Researcher: The target is a bacterial PTS EIIA type-2 domain-containing protein: MFLNEVMDEKLINCDIAARDKKGLIEEMADMFVEAGVVTNRKDFCDSIIKREEIESTAIGGGAAIPHGRSNAVKSLRVAFGRSKKGVNFDAMDKKPVNIIFMIAAPPDARKEYLQAVAKIARLLKSRVMKEALLLSETPKDVMKIIYDFDNVLIEEIKVVTKEGRVIHRD

The starting design is a 67-residue minibinder: NAQERRLFRAYARLGHQVHALFGSSTDPVDRRLARIVKHAALEIAADYQDRRLKRRLLRLIARLFPQ

Folding the sequences together gives this model.
């Protein structure tokens, strides 16, 4: 899966206004509603909240991956949010979150849902990619970083295969 | 059903890849990332209609993500 195929500029907000988890979920859910991806805001927000209640998706280092499966979602899409001020998102390191990838998925997009979660997890493991996202100014800047991430994974696979093995990413 | 069998094979592949990236790590961020993937896989497994495939998937998830 390529992240650039499930993201676009309409789903990118470089100036998140929310300061807490509830406000963030609502602000980013509105992006999916405005893009025509989510047909019932409340049902989608509830799916995110239910997942967050199990264990926060704020992984530390200023990043979170809120995600939800709902019949209110037409197709799998990923939204990106950046907050300079930070969001109180119940992070395991107790620090504010500045970078958010939110996944909206219909229930039947089972393979794609797991692929998206795994792909974003790999992206957020990269300090270089996180720093680039923190410095981004426009949705176009973010999309360039996403394209580079999709291409960097391809190049890393090629280099390691010549000189050693790394886990192939499908 | 045939769809669930194809999905099981895809999950086994993705689960193995994620386990190889994070499974031996002591980094708390890597452990949280692995649990996020685990919970997403468990959510999908709950929707399986075929009880035999569901049990096989749950056993695979428990083996790959024991924490």

How does it sit?

Modeller: It lays two helices against the target. On the first, Y11 and L14 meet target L114, while L21 and F22 reach target R122 and K125. On the second, L33, I36, A40 and I44 form a nonpolar stripe, flanked by salt bridges to target E55, R69 and K125. All structures and binding outcomes here are computational estimates, and none has been measured.

Researcher: Call the best design so far the parent. Binder A40, on helix 2, rests against target V117. Does A40K damage the predicted interface?

Modeller: Yes, binding likely suffers greatly, and the start remains the parent. No reliable bound arrangement emerges. A long, charged lysine probably cannot fit where a methyl group meets a nonpolar surface.

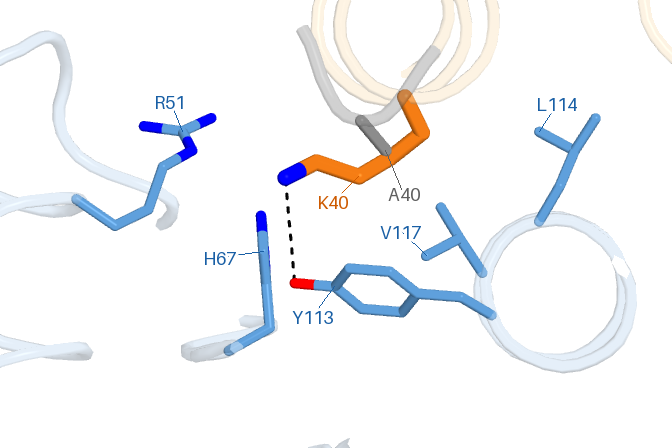
A40K near target H67, Y113, L114 and V117, with the old side chain gray, the new one orange and target residues blue. In every panel, a dashed line is a polar contact in that particular model; some don't hold up in repeat predictions, and the text doesn't count them.

Researcher: Binder L21 touches target R122, while binder E43 forms a salt bridge with target R69 and a hydrogen bond with Y113. Do L21F and E43Y make a better predicted binder?

Modeller: No, a far worse one. F21 still meets target R122, but Y43 only grazes the glutamate's partners. Losing those polar bonds is the likely cost, though the replacements are not separated.

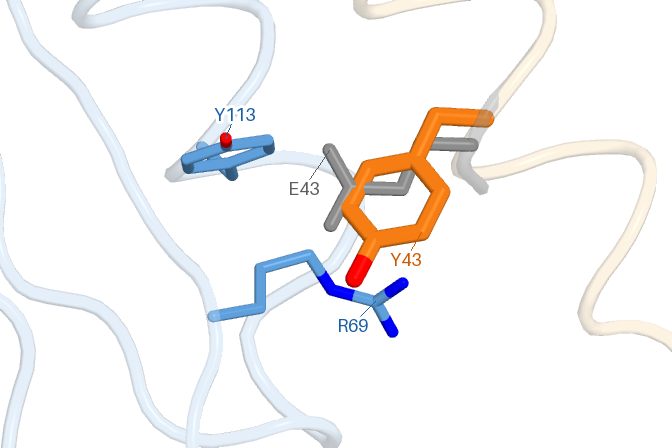
E43Y beside target R69 and Y113.

Researcher: Binder V18, on helix 1, just brushes target A118. Is modelled binding stronger or weaker with V18W?

Modeller: Neither; it is predicted to be about equal, so the parent stays. The tryptophan reaches target A121, but binder Y11 and L14 lose packing against target R110 and Q115. Gains and losses may cancel.

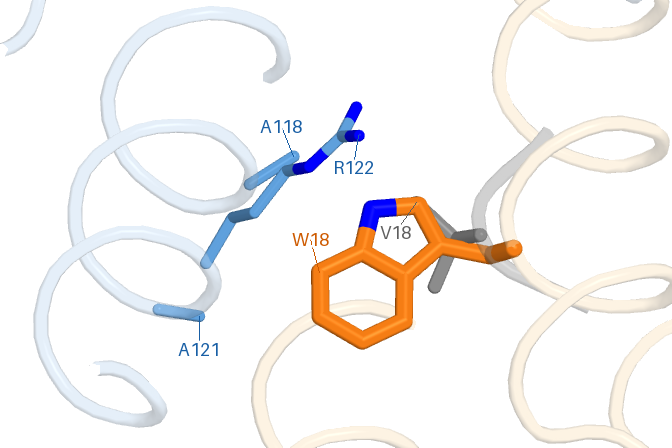
V18W with target A118, A121 and R122.

Researcher: Binder I44, on helix 2, lies against target R69, R110 and Y113. Can you tell me whether I44L harms the interface?

Modeller: It likely benefits binding greatly, and this design becomes the parent. Leucine keeps those neighbours and adds target L114, perhaps because branching farther from the backbone fits this patch better. Binder D47 also gains a salt bridge to target R110, but that appeared in designs that did not improve.

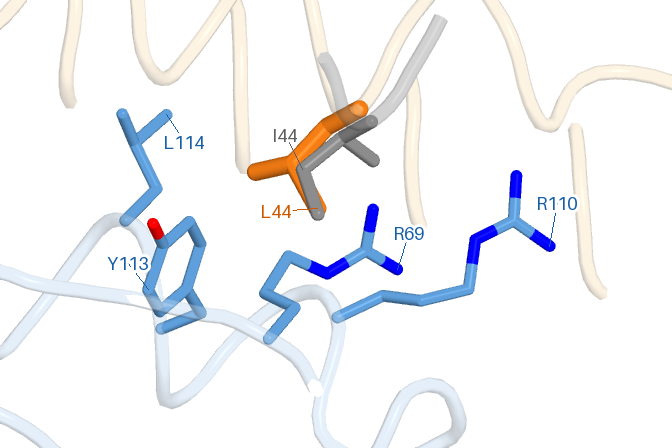
I44L among target R69, R110, Y113 and L114.

Researcher: On helix 2, R35 pairs with target E55, and V37 skims target L114, V117, A118 and A121. Do R35K and V37L improve the binder?

Modeller: No, it is predicted to be far worse, and both are dropped. Lysine keeps the salt bridge, and L37 presses against target V117 and A118. Binder E4 and L7 lose contact with target R110, so the larger leucine may be shifting the binder.

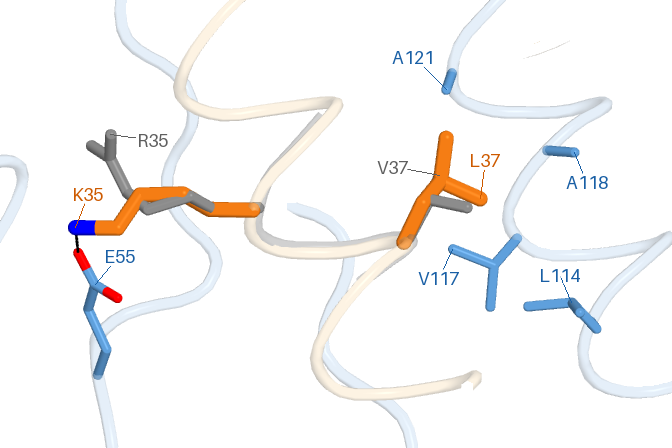
V37L and R35K with target E55, V117 and A118.

Researcher: Binder A12, on helix 1, has no lasting target contact, and D30, on helix 2, pairs with target K125. With A12S and D30E, stronger or weaker?

Modeller: Stronger, by prediction, and both are carried forward. E30 keeps the salt bridge and also lies along that lysine, while binder L33 gains target L124 and binder I36 gains target I59. Glutamate's extra reach plausibly helps the helix settle, though S12 may contribute.

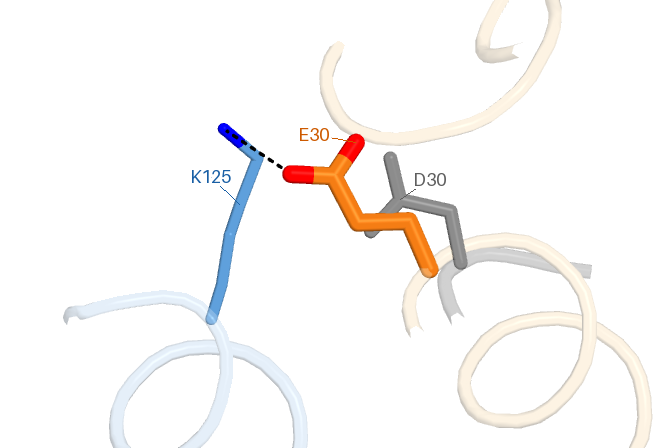
D30E beside target K125.

Researcher: Binder R35 still forms its salt bridge with target E55. Does R35Y damage the interface?

Modeller: Yes, predicted binding suffers badly. Tyrosine touches target E55 and hydrogen-bonds to it, so the contacts do not readily explain so large a drop. The rigid, bulky ring may be awkward here.

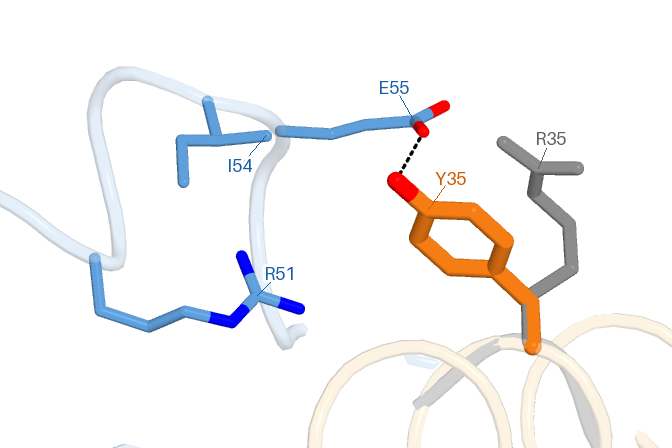
R35Y with target R51, I54 and E55.

Researcher: Binder L33 nestles among target I59, A121, L124 and K125. Does L33Q make this a better binder?

Modeller: No, a worse one in the predictions. Glutamine retains target I59 and A121 and hydrogen-bonds to the latter's backbone, but loses the other neighbours. That bond probably does not repay placing a polar amide in a greasy pocket.

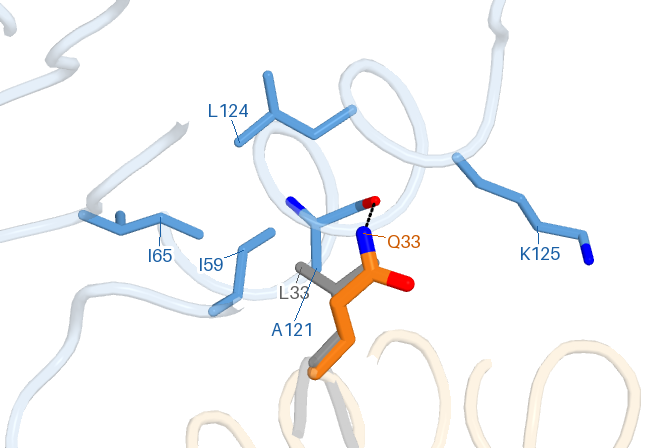
L33Q among target I59, A121, L124 and K125.

Researcher: On helix 1, L7 leans on target R110 and K111, and L21 on target R122. Which word fits binding with L7A and L21M, stronger or weaker?

Modeller: Much weaker, as modelled, so the parent stands. A7 has no stable contact, while M21 still meets target R122. Binder L33 and I36 also lose target L124 and I59, suggesting a shift along the interface that either replacement could cause.

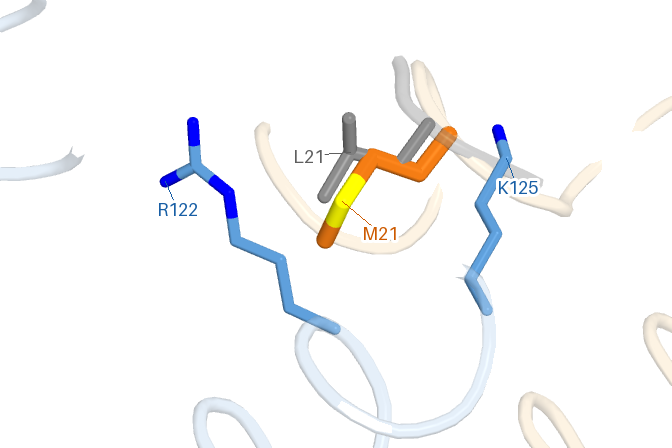
L21M near target R122 and K125.

Researcher: Binder L33 occupies the pocket by target I59 and L124, and A41, on the same helix, grazes target L114. Do L33W and A41W hurt the interface?

Modeller: Yes, binding likely suffers severely. W33 reaches target I65 and W41 rests on target L114, but binder L7 loses target R110 and K111, and binder V29 loses target I59. The large rings may prop the surfaces apart.

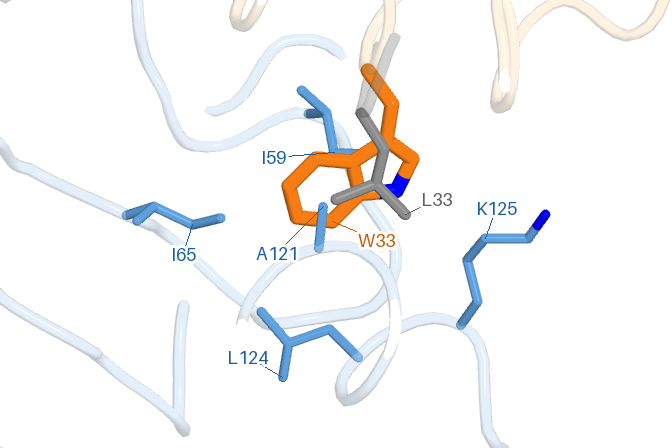
L33W among target I59, I65, A121 and L124.

Researcher: Back to binder A40, against target V117. Does A40M give a better binder?

Modeller: No, the prediction is far worse. Methionine adds contacts with target H67, Y113 and L114, yet binder E43 loses its hydrogen bond to target Y113, and binder L33 and I36 lose some packing. Since lysine also fares badly, length seems a problem even without charge.

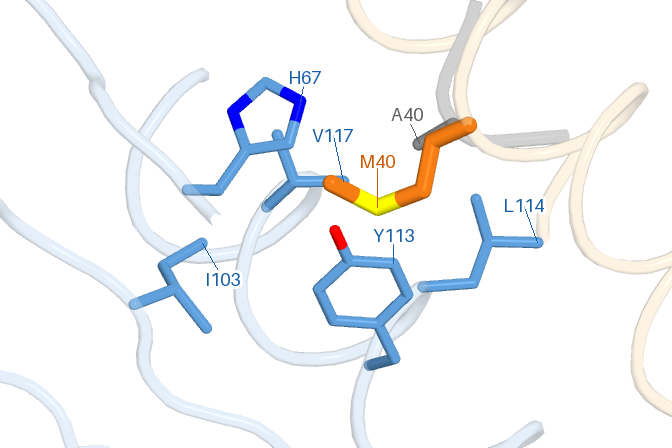
A40M with target H67, Y113, L114 and V117.

Researcher: Binder L21 meets target R122, binder A40 meets target V117, and binder E43 bonds to target R69 and Y113. Y48, in a binder loop, brushes target R110. With L21V, A40S, E43Q and Y48W, stronger or weaker?

Modeller: Far weaker, by prediction. V21 moves to target K125, S40 adds a hydrogen bond to target H67, and W48 stays marginal. Neutral Q43 loses both the salt bridge and the hydrogen bond. That echoes the design containing E43Y, although neither isolates the position.

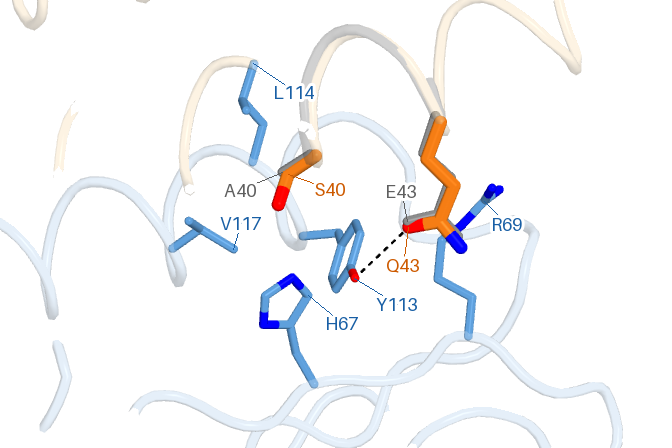
A40S and E43Q with target H67, R69, Y113 and V117.

Researcher: Binder A41 lightly touches target L114, and D47, ending helix 2, pairs with target R69 and R110. Do A41I and D47Q damage the interface?

Modeller: Yes, binding is expected to fall sharply, and the parent is unchanged. I41 sits against target L114, while Q47 trades the salt bridges for a hydrogen bond to target R69. Removing the charge between those arginines is a plausible cause, as is added bulk at binder position 41.

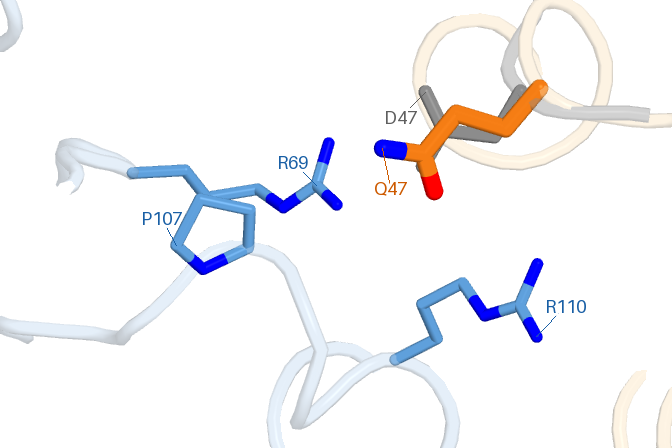
D47Q near target R69, P107 and R110.

Researcher: In the parent, L7 contacts target R110 and K111, L14 meets target L114 and Q115, V29 meets target I59 and G60, and D47 bridges target R69 and R110. Do L7D, L14I, V29I and D47E make a better binder?

Modeller: Yes, they are predicted to, and this becomes the parent. I14, I29 and E47 keep their predecessors' partners, while D7 has no persistent contact. The contacts do not explain the gain, and no single replacement earns the credit. Leucine at binder position 7 does appear dispensable here.

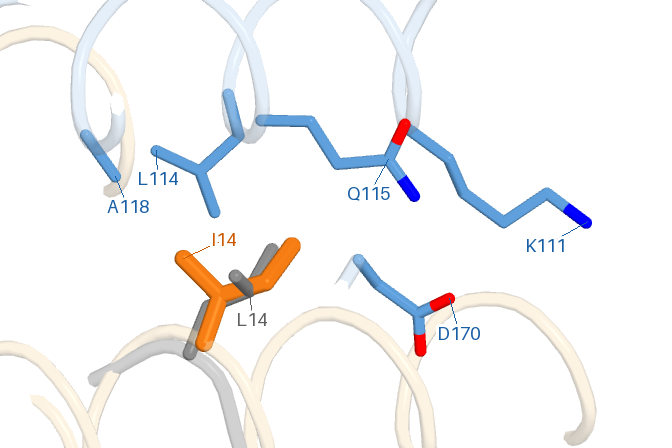
L14I with target K111, L114, Q115 and A118.

Researcher: Binder Q17, on helix 1, skims target H168 and R169. On helix 2, L33 touches target I59, A121 and L124, I36 touches target T57 and I59, and A40 touches target V117. With Q17T, L33F, I36M and A40F, stronger or weaker?

Modeller: Far weaker in the predictions, with no dependable placement of the binder. The central stripe is probably overfilled. Phenylalanine at position 40 is a natural suspect, given the other large residues there.

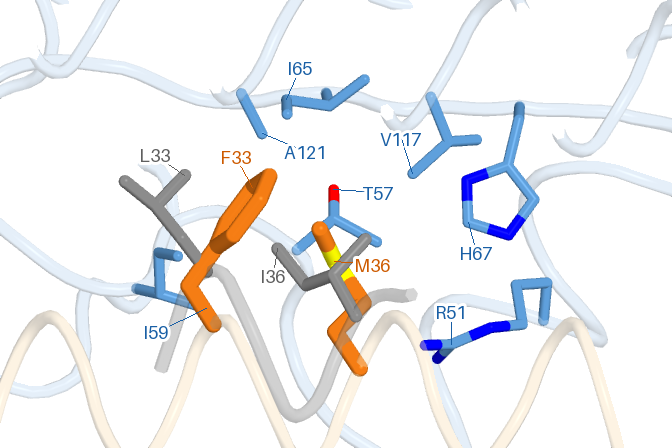
L33F and I36M with target T57, I59, I65 and A121.

Researcher: Binder R35 pairs with target E55 in this parent too. Would R35L damage the interface?

Modeller: No, binding likely holds, though the parent is kept. Leucine makes no lasting target contact, and binder H39 now rests against target E55 instead of hydrogen-bonding to it. This salt bridge seems to contribute little, perhaps because binder R32 also pairs with that glutamate.

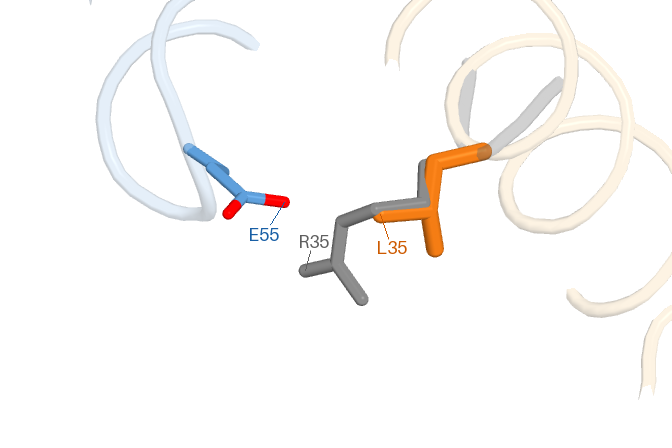
R35L beside target E55.

Researcher: On helix 1, Q3 and R6 have no regular partners, and F22 lies against target A121 and K125. Binder R35 has its usual salt bridge. Do Q3M, R6I, F22Y and R35P improve the binder?

Modeller: No, it is modelled as far worse. M3, I6 and P35 make no stable contacts, and Y22 keeps only target K125. Binder E43 loses its salt bridge, and binder L44 loses target L114. Proline lacks the backbone hydrogen a helix needs and may distort helix 2, though its effect is not isolated.

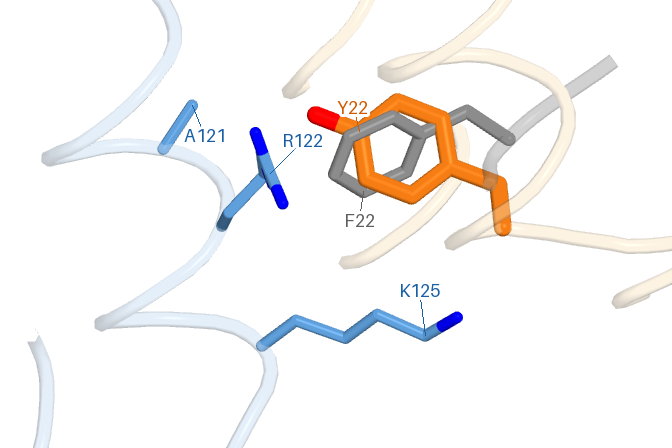
F22Y near target A121, R122 and K125.

Researcher: And R35K alone, replacing the arginine that pairs with target E55: stronger or weaker?

Modeller: Neither; predicted binding is about equal, and the parent stays. Lysine keeps the salt bridge and lies against that glutamate. This points to V37L as the likelier cause of the earlier paired loss, although the parent differs.

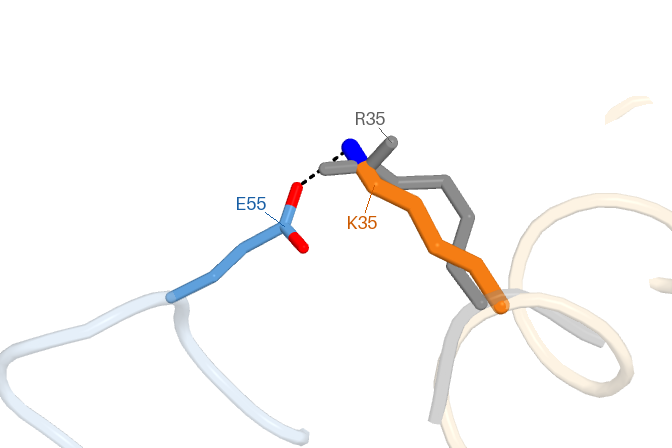
R35K beside target E55.

Researcher: Which design ranks highest overall?

Modeller: The one carrying L7D, A12S, L14I, V29I, D30E, I44L and D47E. It is predicted to bind far better than the start, with a confidently modelled interface. Its sequence is: NAQERRDFRAYSRIGHQVHALFGSSTDPIERRLARIVKHAALELAAEYQDRRLKRRLLRLIARLFPQ

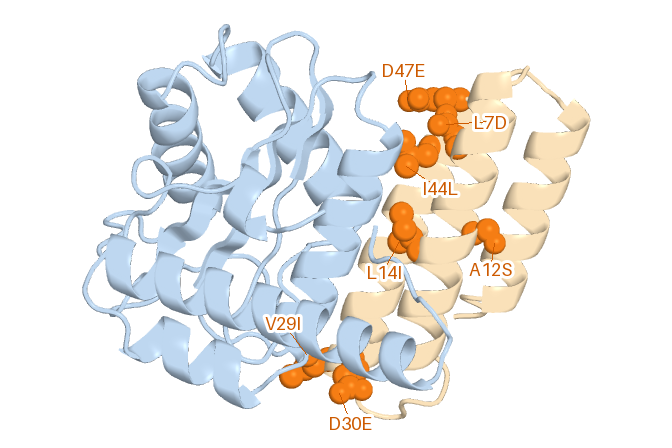
The whole final complex, with the target pale blue, the binder pale orange and side chains that differ from the start as orange spheres.

Researcher: What does this target want from a binder?

Modeller: The predictions favor a closely fitted nonpolar stripe on helix 2: leucine at 33 by target I59 and L124, isoleucine at 36 by target T57, a small alanine at 40 against target V117, and leucine at 44 reaching target L114. That leucine gives the clearest gain from a single replacement. Binder Y11, I14, L21 and F22 supply packing from helix 1.

Around that core, they favor acidic side chains: E30 facing target K125, E43 facing target R69 and Y113, and E47 between target R69 and R110, although this evidence comes from combined replacements. Binder position 35 accepts arginine, lysine or leucine.

They disfavor long side chains at binder position 40, polar glutamine at 33 and tyrosine at 35. Less directly, they warn against added bulk at 33, 37 and 41, removing the charge at 43 or 47, and proline within helix 2.